# Side-chain replacements in a minibinder against a Streptomyces anti-sigma factor antagonist

The target was an anti-sigma factor antagonist from Streptomyces.

Target sequence: MPETTHTWPTPCSPARRVGGTTVLELRGEIDIRTAPFVAARLDALTSCPRPDLVLDLRGTTFIDCAGIGVLCRARNRVLARHGRLRLVSTDPRFPRILRAVHLADVFDVWTRLPETATGPVAVAG

Starting binder sequence: MNRRERFLRAYDDLKPILKRMWDGNPDKEEVKEELQEVIEKYELDAEDYEAFKFQFEVYLKLAEEN

The two are predicted to dock like this:
Amino acid sequence: MPETTHTWPTPCSPARRVGGTTVLELRGEIDIRTAPFVAARLDALTSCPRPDLVLDLRGTTFIDCAGIGVLCRARNRVLARHGRLRLVSTDPRFPRILRAVHLADVFDVWTRLPETATGPVAVAG
Amino acid sequence: MNRRERFLRAYDDLKPILKRMWDGNPDKEEVKEELQEVIEKYELDAEDYEAFKFQFEVYLKLAEEN
Repeated sequence: MPETTHTWPTPCSPARRVGGTTVLELRGEIDIRTAPFVAARLDALTSCPRPDLVLDLRGTTFIDCAGIGVLCRARNRVLARHGRLRLVSTDPRFPRILRAVHLADVFDVWTRLPETATGPVAVAG
Repeated sequence: MNRRERFLRAYDDLKPILKRMWDGNPDKEEVKEELQEVIEKYELDAEDYEAFKFQFEVYLKLAEEN
């Protein structure tokens, strides 16, 4: 049976911009091997003043502590620049793993895209 | 094999155990034994073992809530 999950899709899709909000979709496994690529992407997206970033995790299938560390780094960068970071996840395991690492209530976690992320799109770089 | 390469190869064997705990609630003694087998197979030093143990414990908590 051919496997229906491929490793060739990168863990990040191209970011898109909706008004002043940037939306980055993550897919697949965010772990020690993929985390550096996600971190580099997030560093670029959080280098502007007042970054407004939505990180859509609904396509992720697994995250380890290295992946959580990448999210923490992005949050710290956003806060330092007076921006905001919102996460989108429908997986009940995600709030549980955050709690297990003592990060309950640290992230702004939504179960669907915020309205500011659902309007007309422009491709961000 | 250098230490970083050994760590990453050991992680490749750890990850399926973590995914079973992510996806369900496997028998705790069984997964603890599997962790020890990874530690021994790759001769991880104390620092790398502690990193593996920390992540394993996180997933053990997650699995208990599944």

All structures and binding outcomes described here were computed, and none was measured.

## 1. Q55P and Y59I

Q55P with Y59I gave a much worse predicted binder than the starting design. In binder helix 3, Q55 had hydrogen-bonded to the backbone of target C65, while Y59 had lain against target F62 and I97 and bonded to the I63 backbone. P55 kept only its packing with C65, and I59 made no lasting contact. The binder shifted, and its L8, W22 and V58 also lost contacts. Proline may have distorted the helix, and isoleucine was probably too short to replace the ring.

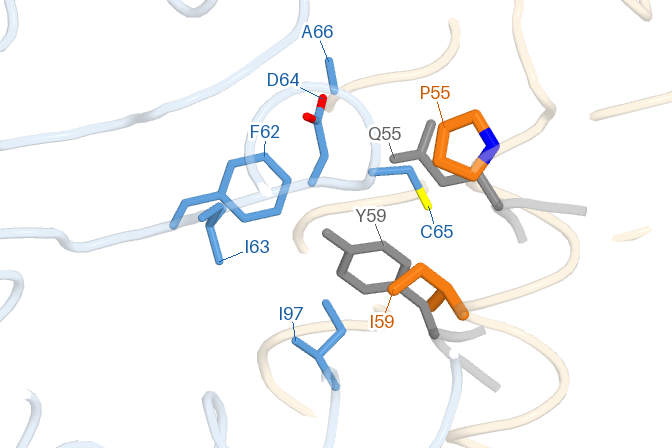
Y59I and Q55P near target F62, I63, C65 and I97, with old side chains in gray, new ones in orange and target residues in blue. Only one of the repeated predictions is pictured each time, with dashes for its possible hydrogen bonds; the text goes by what most predictions agree on, which may be fewer bonds.

## 2. Y59L and N66Q

Introduced into the starting binder, Y59L and N66Q were a large setback for predicted binding. L59 only grazed target F62 and I97 and could not form the tyrosine's hydrogen bond. At the binder's C-terminus, Q66 lost the bond that N66 had made to target R96, and binder E65 stopped packing against that arginine. A new contact between binder Q55 and target D64 did not compensate. Like isoleucine, leucine seemed a poor substitute for an aromatic ring.

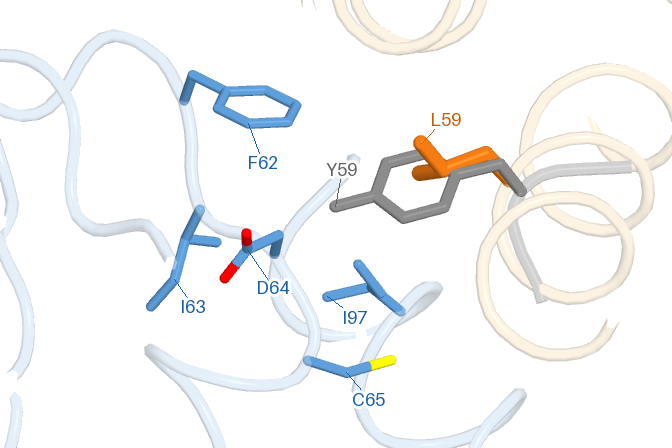
Y59L beside target F62, I63 and I97.

## 3. L18H and Y59L

Once L18H and Y59L were introduced, the predicted interaction weakened sharply. The complex could not be modelled reliably, so the new contacts were unknown. L18, in binder helix 1, and Y59 had both rested on target F62. A more polar histidine and the loss of the tyrosine ring may together have undermined that hydrophobic cluster.

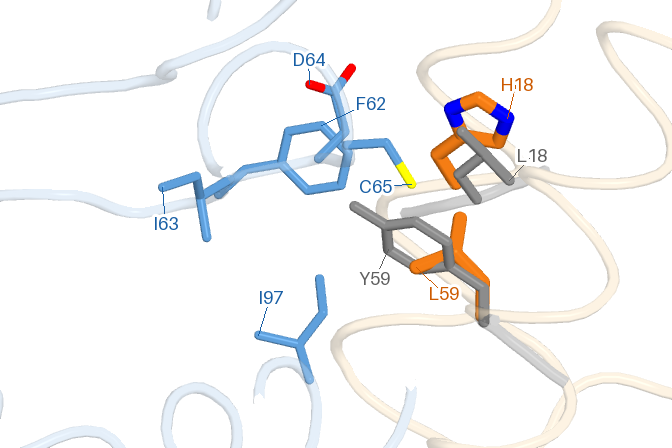
Y59L and L18H around target F62, I63 and I97.

## 4. W22Q and N66Q

W22Q and N66Q left the binder's predicted hold looser than that of the running best, still the starting design. W22, in helix 1, had touched target F62, I63, R93 and I97 and hydrogen-bonded to the T61 backbone. Q22 reached only F62 and R93, suggesting that the site needed the broad indole surface. Q66 hardly met target R96. Binder V58 and L62 also lost packing, while L8 traded target I32 for R33 and Q55 gained a bond to target D64.

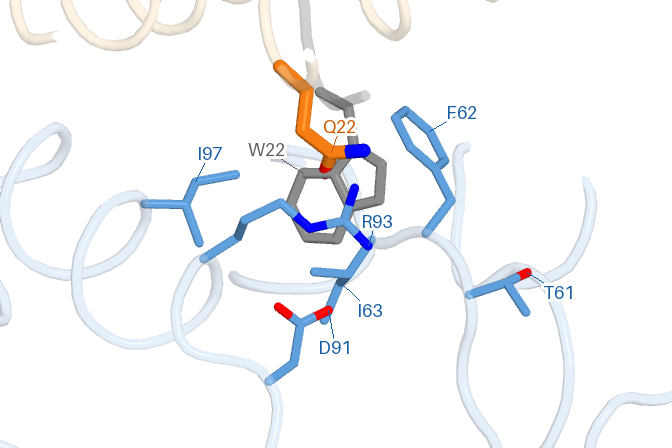
W22Q among target T61, F62, I63, R93 and I97.

## 5. Q55E and N66Q

The variant carrying Q55E and N66Q was a stronger binder in the model and became the running best. E55 retained the packing and backbone hydrogen bond with target C65, although it placed a negative charge near target D64. Q66 packed against target R93 instead of bonding to R96. Binder W22 gained contact with target T61, and binder Y59 with D64. This extra packing may have outweighed the charge repulsion, but neither replacement could be credited alone.

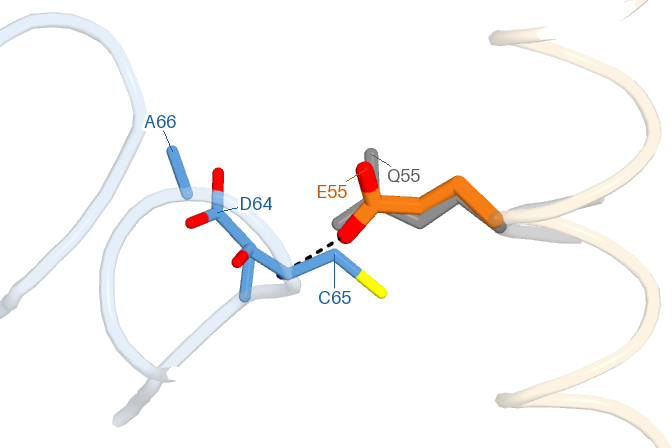
Q55E next to target D64, C65 and A66.

## 6. L8V and V58L

With L8V and V58L made, binding was expected to be poorer than in the running best. In helix 1, the shorter V8 lost the leucine's contact with target I32 and only brushed R33. In helix 3, L58 kept target I97 and V101 and added A100. However, binder W22, K61 and E65 lost packing with target T61, A100 and R96, respectively. Either the missing I32 contact or crowding by the larger L58 could have contributed.

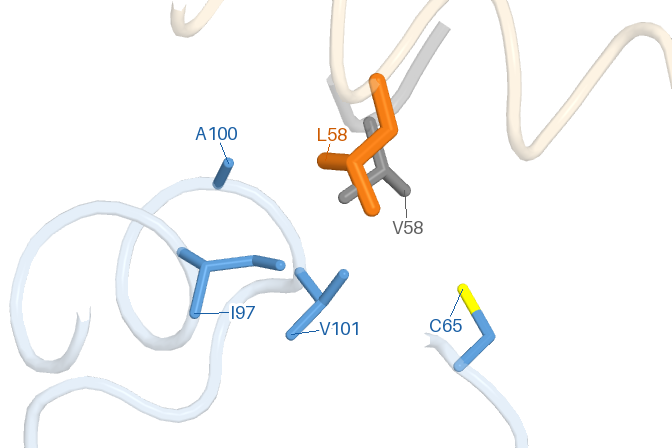
V58L facing target I97, A100 and V101.

## 7. L8Q and Q66H

L8Q with Q66H produced a worse predicted binder. H66 lay against target R93 as the glutamine had, whereas Q8 gave up target I32 and scarcely reached R33. The clearer change was thus at binder position 8, where both valine and glutamine had failed to reproduce leucine's hydrophobic contact, although neither was tested alone.

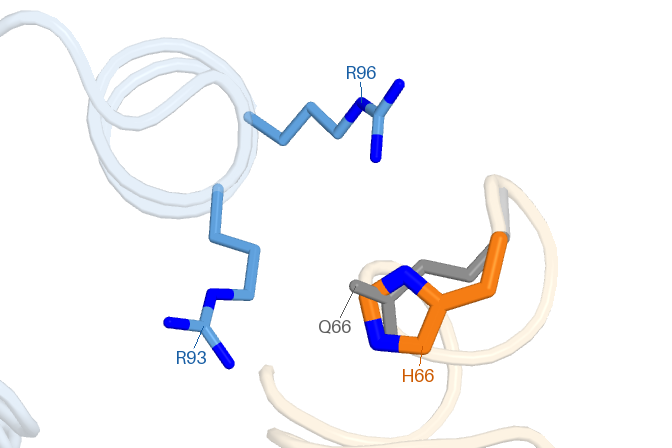
Q66H alongside target R93 and R96.

## 8. D23G and E65P

Together, D23G and E65P were a setback for modelled binding. G23 removed a salt bridge from helix 1 to target R93. Near the end of helix 3, E65 had paired with target R96 and R99, while P65 had no stable partner. Binder W22 and Q66 also lost packing, though the L62 backbone gained a bond to target R96. Glycine and proline both tend to destabilize helices, so the cost may have been structural as well as electrostatic.

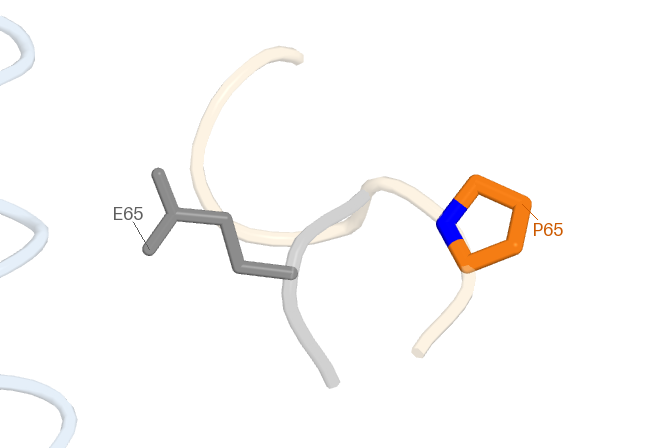
E65P, with the old binder laid onto the new pose and no target residue close enough to be drawn.

## 9. K15Q and F54D

After K15Q and F54D were introduced, the computed interaction became far weaker. No dependable binding arrangement emerged. K15, in helix 1, had formed salt bridges with target E29 and D31 and lain across F62, while F54, in helix 3, had covered target C65. Neutral glutamine could not supply the charge pairing, and aspartate put a charge in place of a hydrophobic contact. Either could have been damaging.

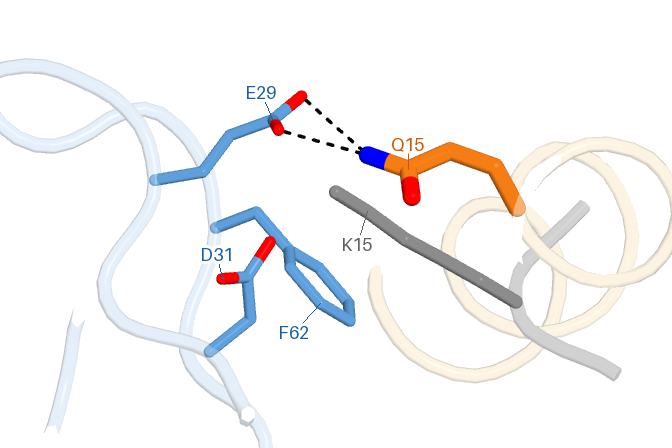
K15Q near target E29, D31 and F62.

## 10. K19I and L62R

K19I and L62R left the predicted hold much looser than in the running best. In helix 1, I19 still touched target F62 but lacked the lysine's salt bridge to E29. In helix 3, R62 kept the leucine's packing with target R93 and R96 and added I97, but brought a positive charge beside two arginines. Binder W22 and Q66 lost contacts with target T61 and R93, respectively. Poorer charge matching at both sites was a plausible explanation.

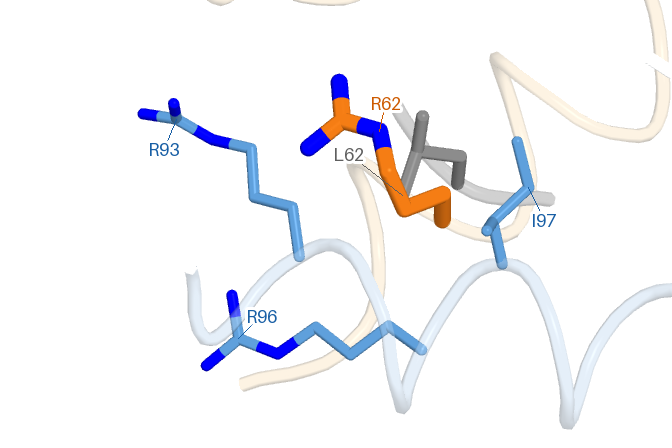
L62R against target R93, R96 and I97.

## 11. Y59F and E65A

Modelled with the target, the Y59F and E65A variant appeared to bind more strongly, and both replacements were carried forward. F59 preserved the packing with target F62, D64 and I97, without the hydroxyl bond to the I63 backbone. A65 gave up the salt bridges to target R96 and R99, and the binder W22 backbone lost its bond to target R93. These losses did not explain the gain. Possibly phenylalanine avoided the cost of burying a hydroxyl, or alanine stabilized the helix.

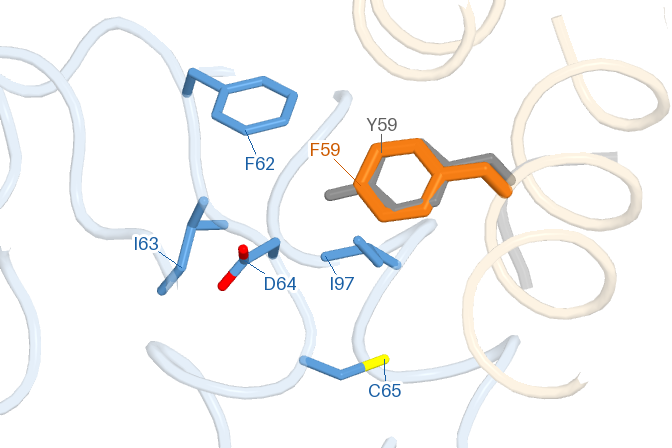
Y59F among target F62, I63, D64 and I97.

## 12. D12A and F59Y

With D12A and F59Y in place, predicted binding was poorer than in the new running best. A12, in helix 1, could not maintain the aspartate's salt bridge to target R33. Y59 regained its bond to the target I63 backbone but lost packing with D64, and the binder W22 backbone again bonded to target R93. The restored hydrogen bonds apparently did not make up for the lost charge pair and packing.

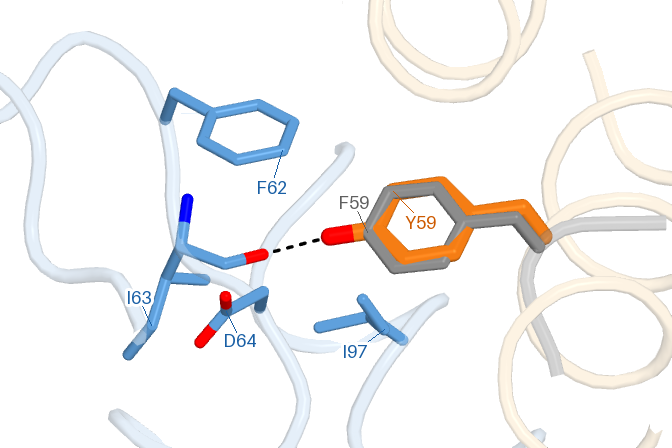
F59Y beside target F62, I63, D64 and I97.

## 13. K15Q and L62W

K15Q with L62W yielded a far worse binder in the prediction. The binder's position on the target was too uncertain to assign contacts. Q15 again removed the charge that had paired with target E29 and D31, and tryptophan may have been too bulky where L62 had met target R93, R96 and I97. The similar result in design 9 pointed to binder K15 as important, without isolating it.

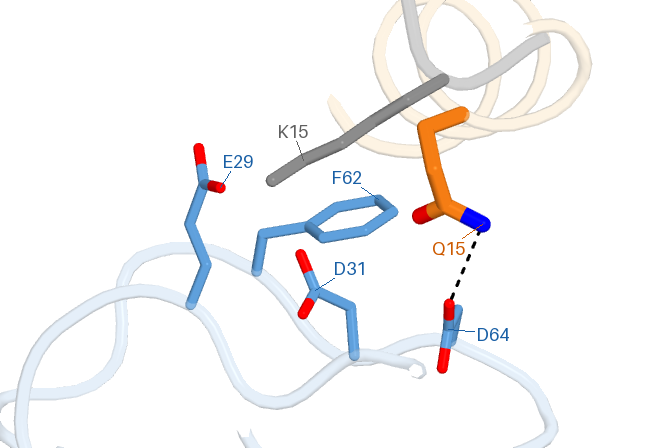
K15Q opposite target E29, D31, F62 and D64.

## 14. A46P and E55Q

Introduced into the running best, A46P and E55Q were roughly neutral for predicted binding, and were not retained. Position 46, in binder helix 3, had no persistent target contact with either side chain. Q55 kept the packing and backbone bond with target C65 and touched D64 without charge repulsion. Binder Y11 gained a bond to target D31, while binder L8 lost target I32. The C65 contacts shared by glutamine and glutamate seemed to matter more than charge at position 55.

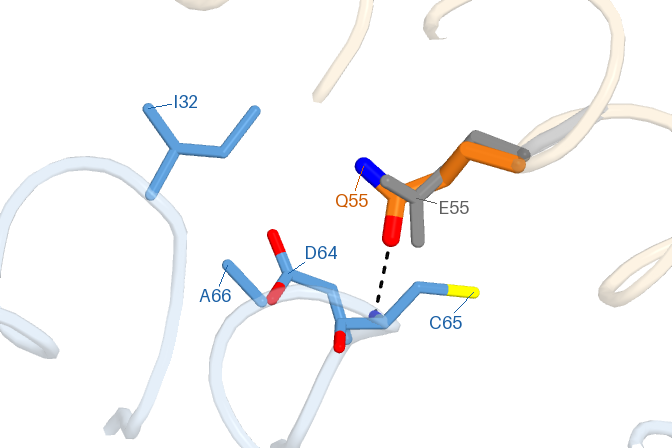
E55Q close to target D64, C65 and A66.

## 15. L8A and Y11E

Once L8A and Y11E were made in helix 1, the modelled interaction weakened. A8 no longer reached target I32 and made only marginal contact with R33. E11 still touched I32 but lost the tyrosine's hydrogen bond to target D64, an unfavorable partner for another carboxylate. Binder F7 also left I32, although the W22 backbone regained its bond to target R93. Thinner hydrophobic cover over I32 probably contributed to the decline.

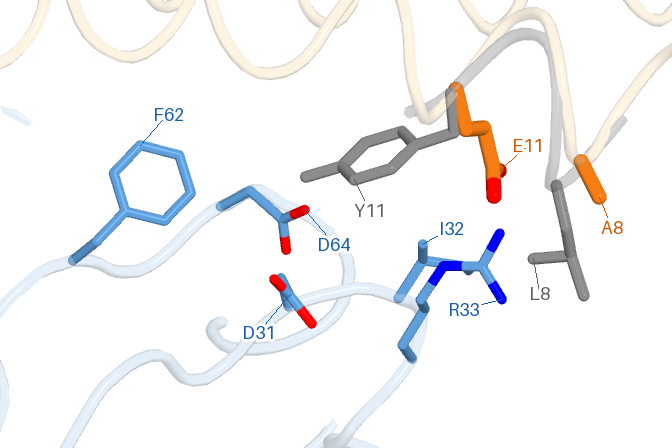
Y11E and L8A near target D31, I32, R33 and D64.

## 16. D23S and F59Y

D23S and F59Y loosened the predicted hold relative to the running best. S23 lost the salt bridge to target R93 and made little contact with it. Y59 again exchanged packing with target D64 for a bond to the I63 backbone. As in design 12, the return to tyrosine coincided with a lost salt bridge, so their effects could not be separated.

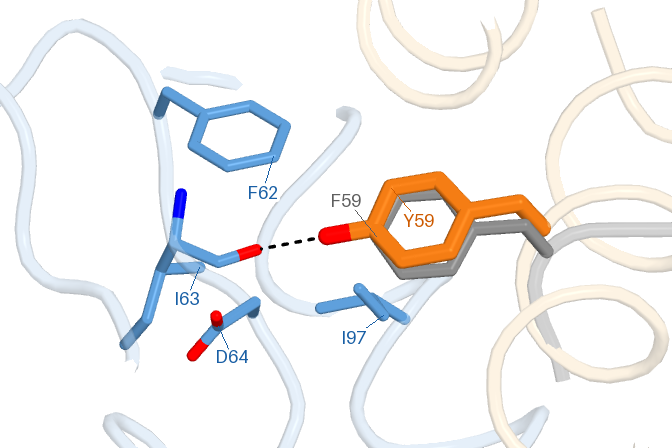
F59Y with target F62, I63, D64 and I97.

## The best design and what the target favored

Design 11 was the best overall, carrying Q55E, Y59F, E65A and N66Q. Its interface was modelled with confidence, and it was predicted to bind far better than the starting design.

Final binder sequence: MNRRERFLRAYDDLKPILKRMWDGNPDKEEVKEELQEVIEKYELDAEDYEAFKFEFEVFLKLAEAQ

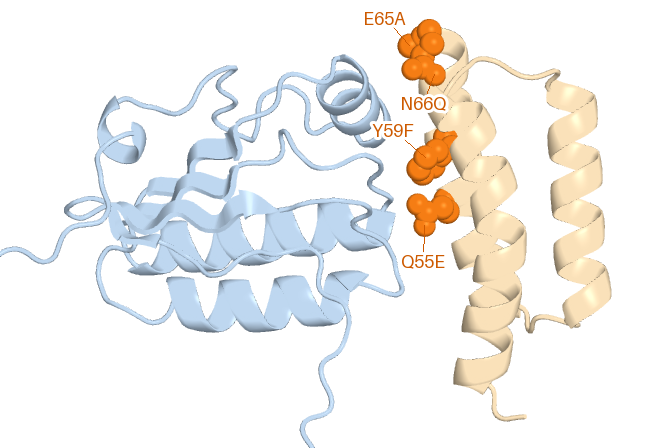
The whole final complex, with the target in pale blue, the binder in pale orange and the side chains that differ from the start as orange spheres.

Because every design changed two residues, preferences at single positions remained inferences. The predictions favored a hydrophobic center over target F62 and I97, built from binder L18, a broad tryptophan at 22 and an aromatic ring at 59, with phenylalanine in the best design. Binder F7, L8 and Y11 covered target I32, while F54, V58 and L62 extended the packing across target C65, V101 and the R93 and R96 side chains. Position 55 accepted glutamine or glutamate, both bonding to the target C65 backbone.

Around this center, the predictions favored complementary charges from helix 1: K15 for target E29 and D31, K19 for E29, D12 for R33 and D23 for R93. The salt bridges from binder position 65 appeared dispensable. The changes to avoid, judged by predicted binding, were removal of the helix 1 charges, aliphatic residues at 59, smaller or polar residues at 8, 18 or 22, acidic residues at 11 or 54, arginine or tryptophan at 62, and proline at the contacting positions 55 and 65.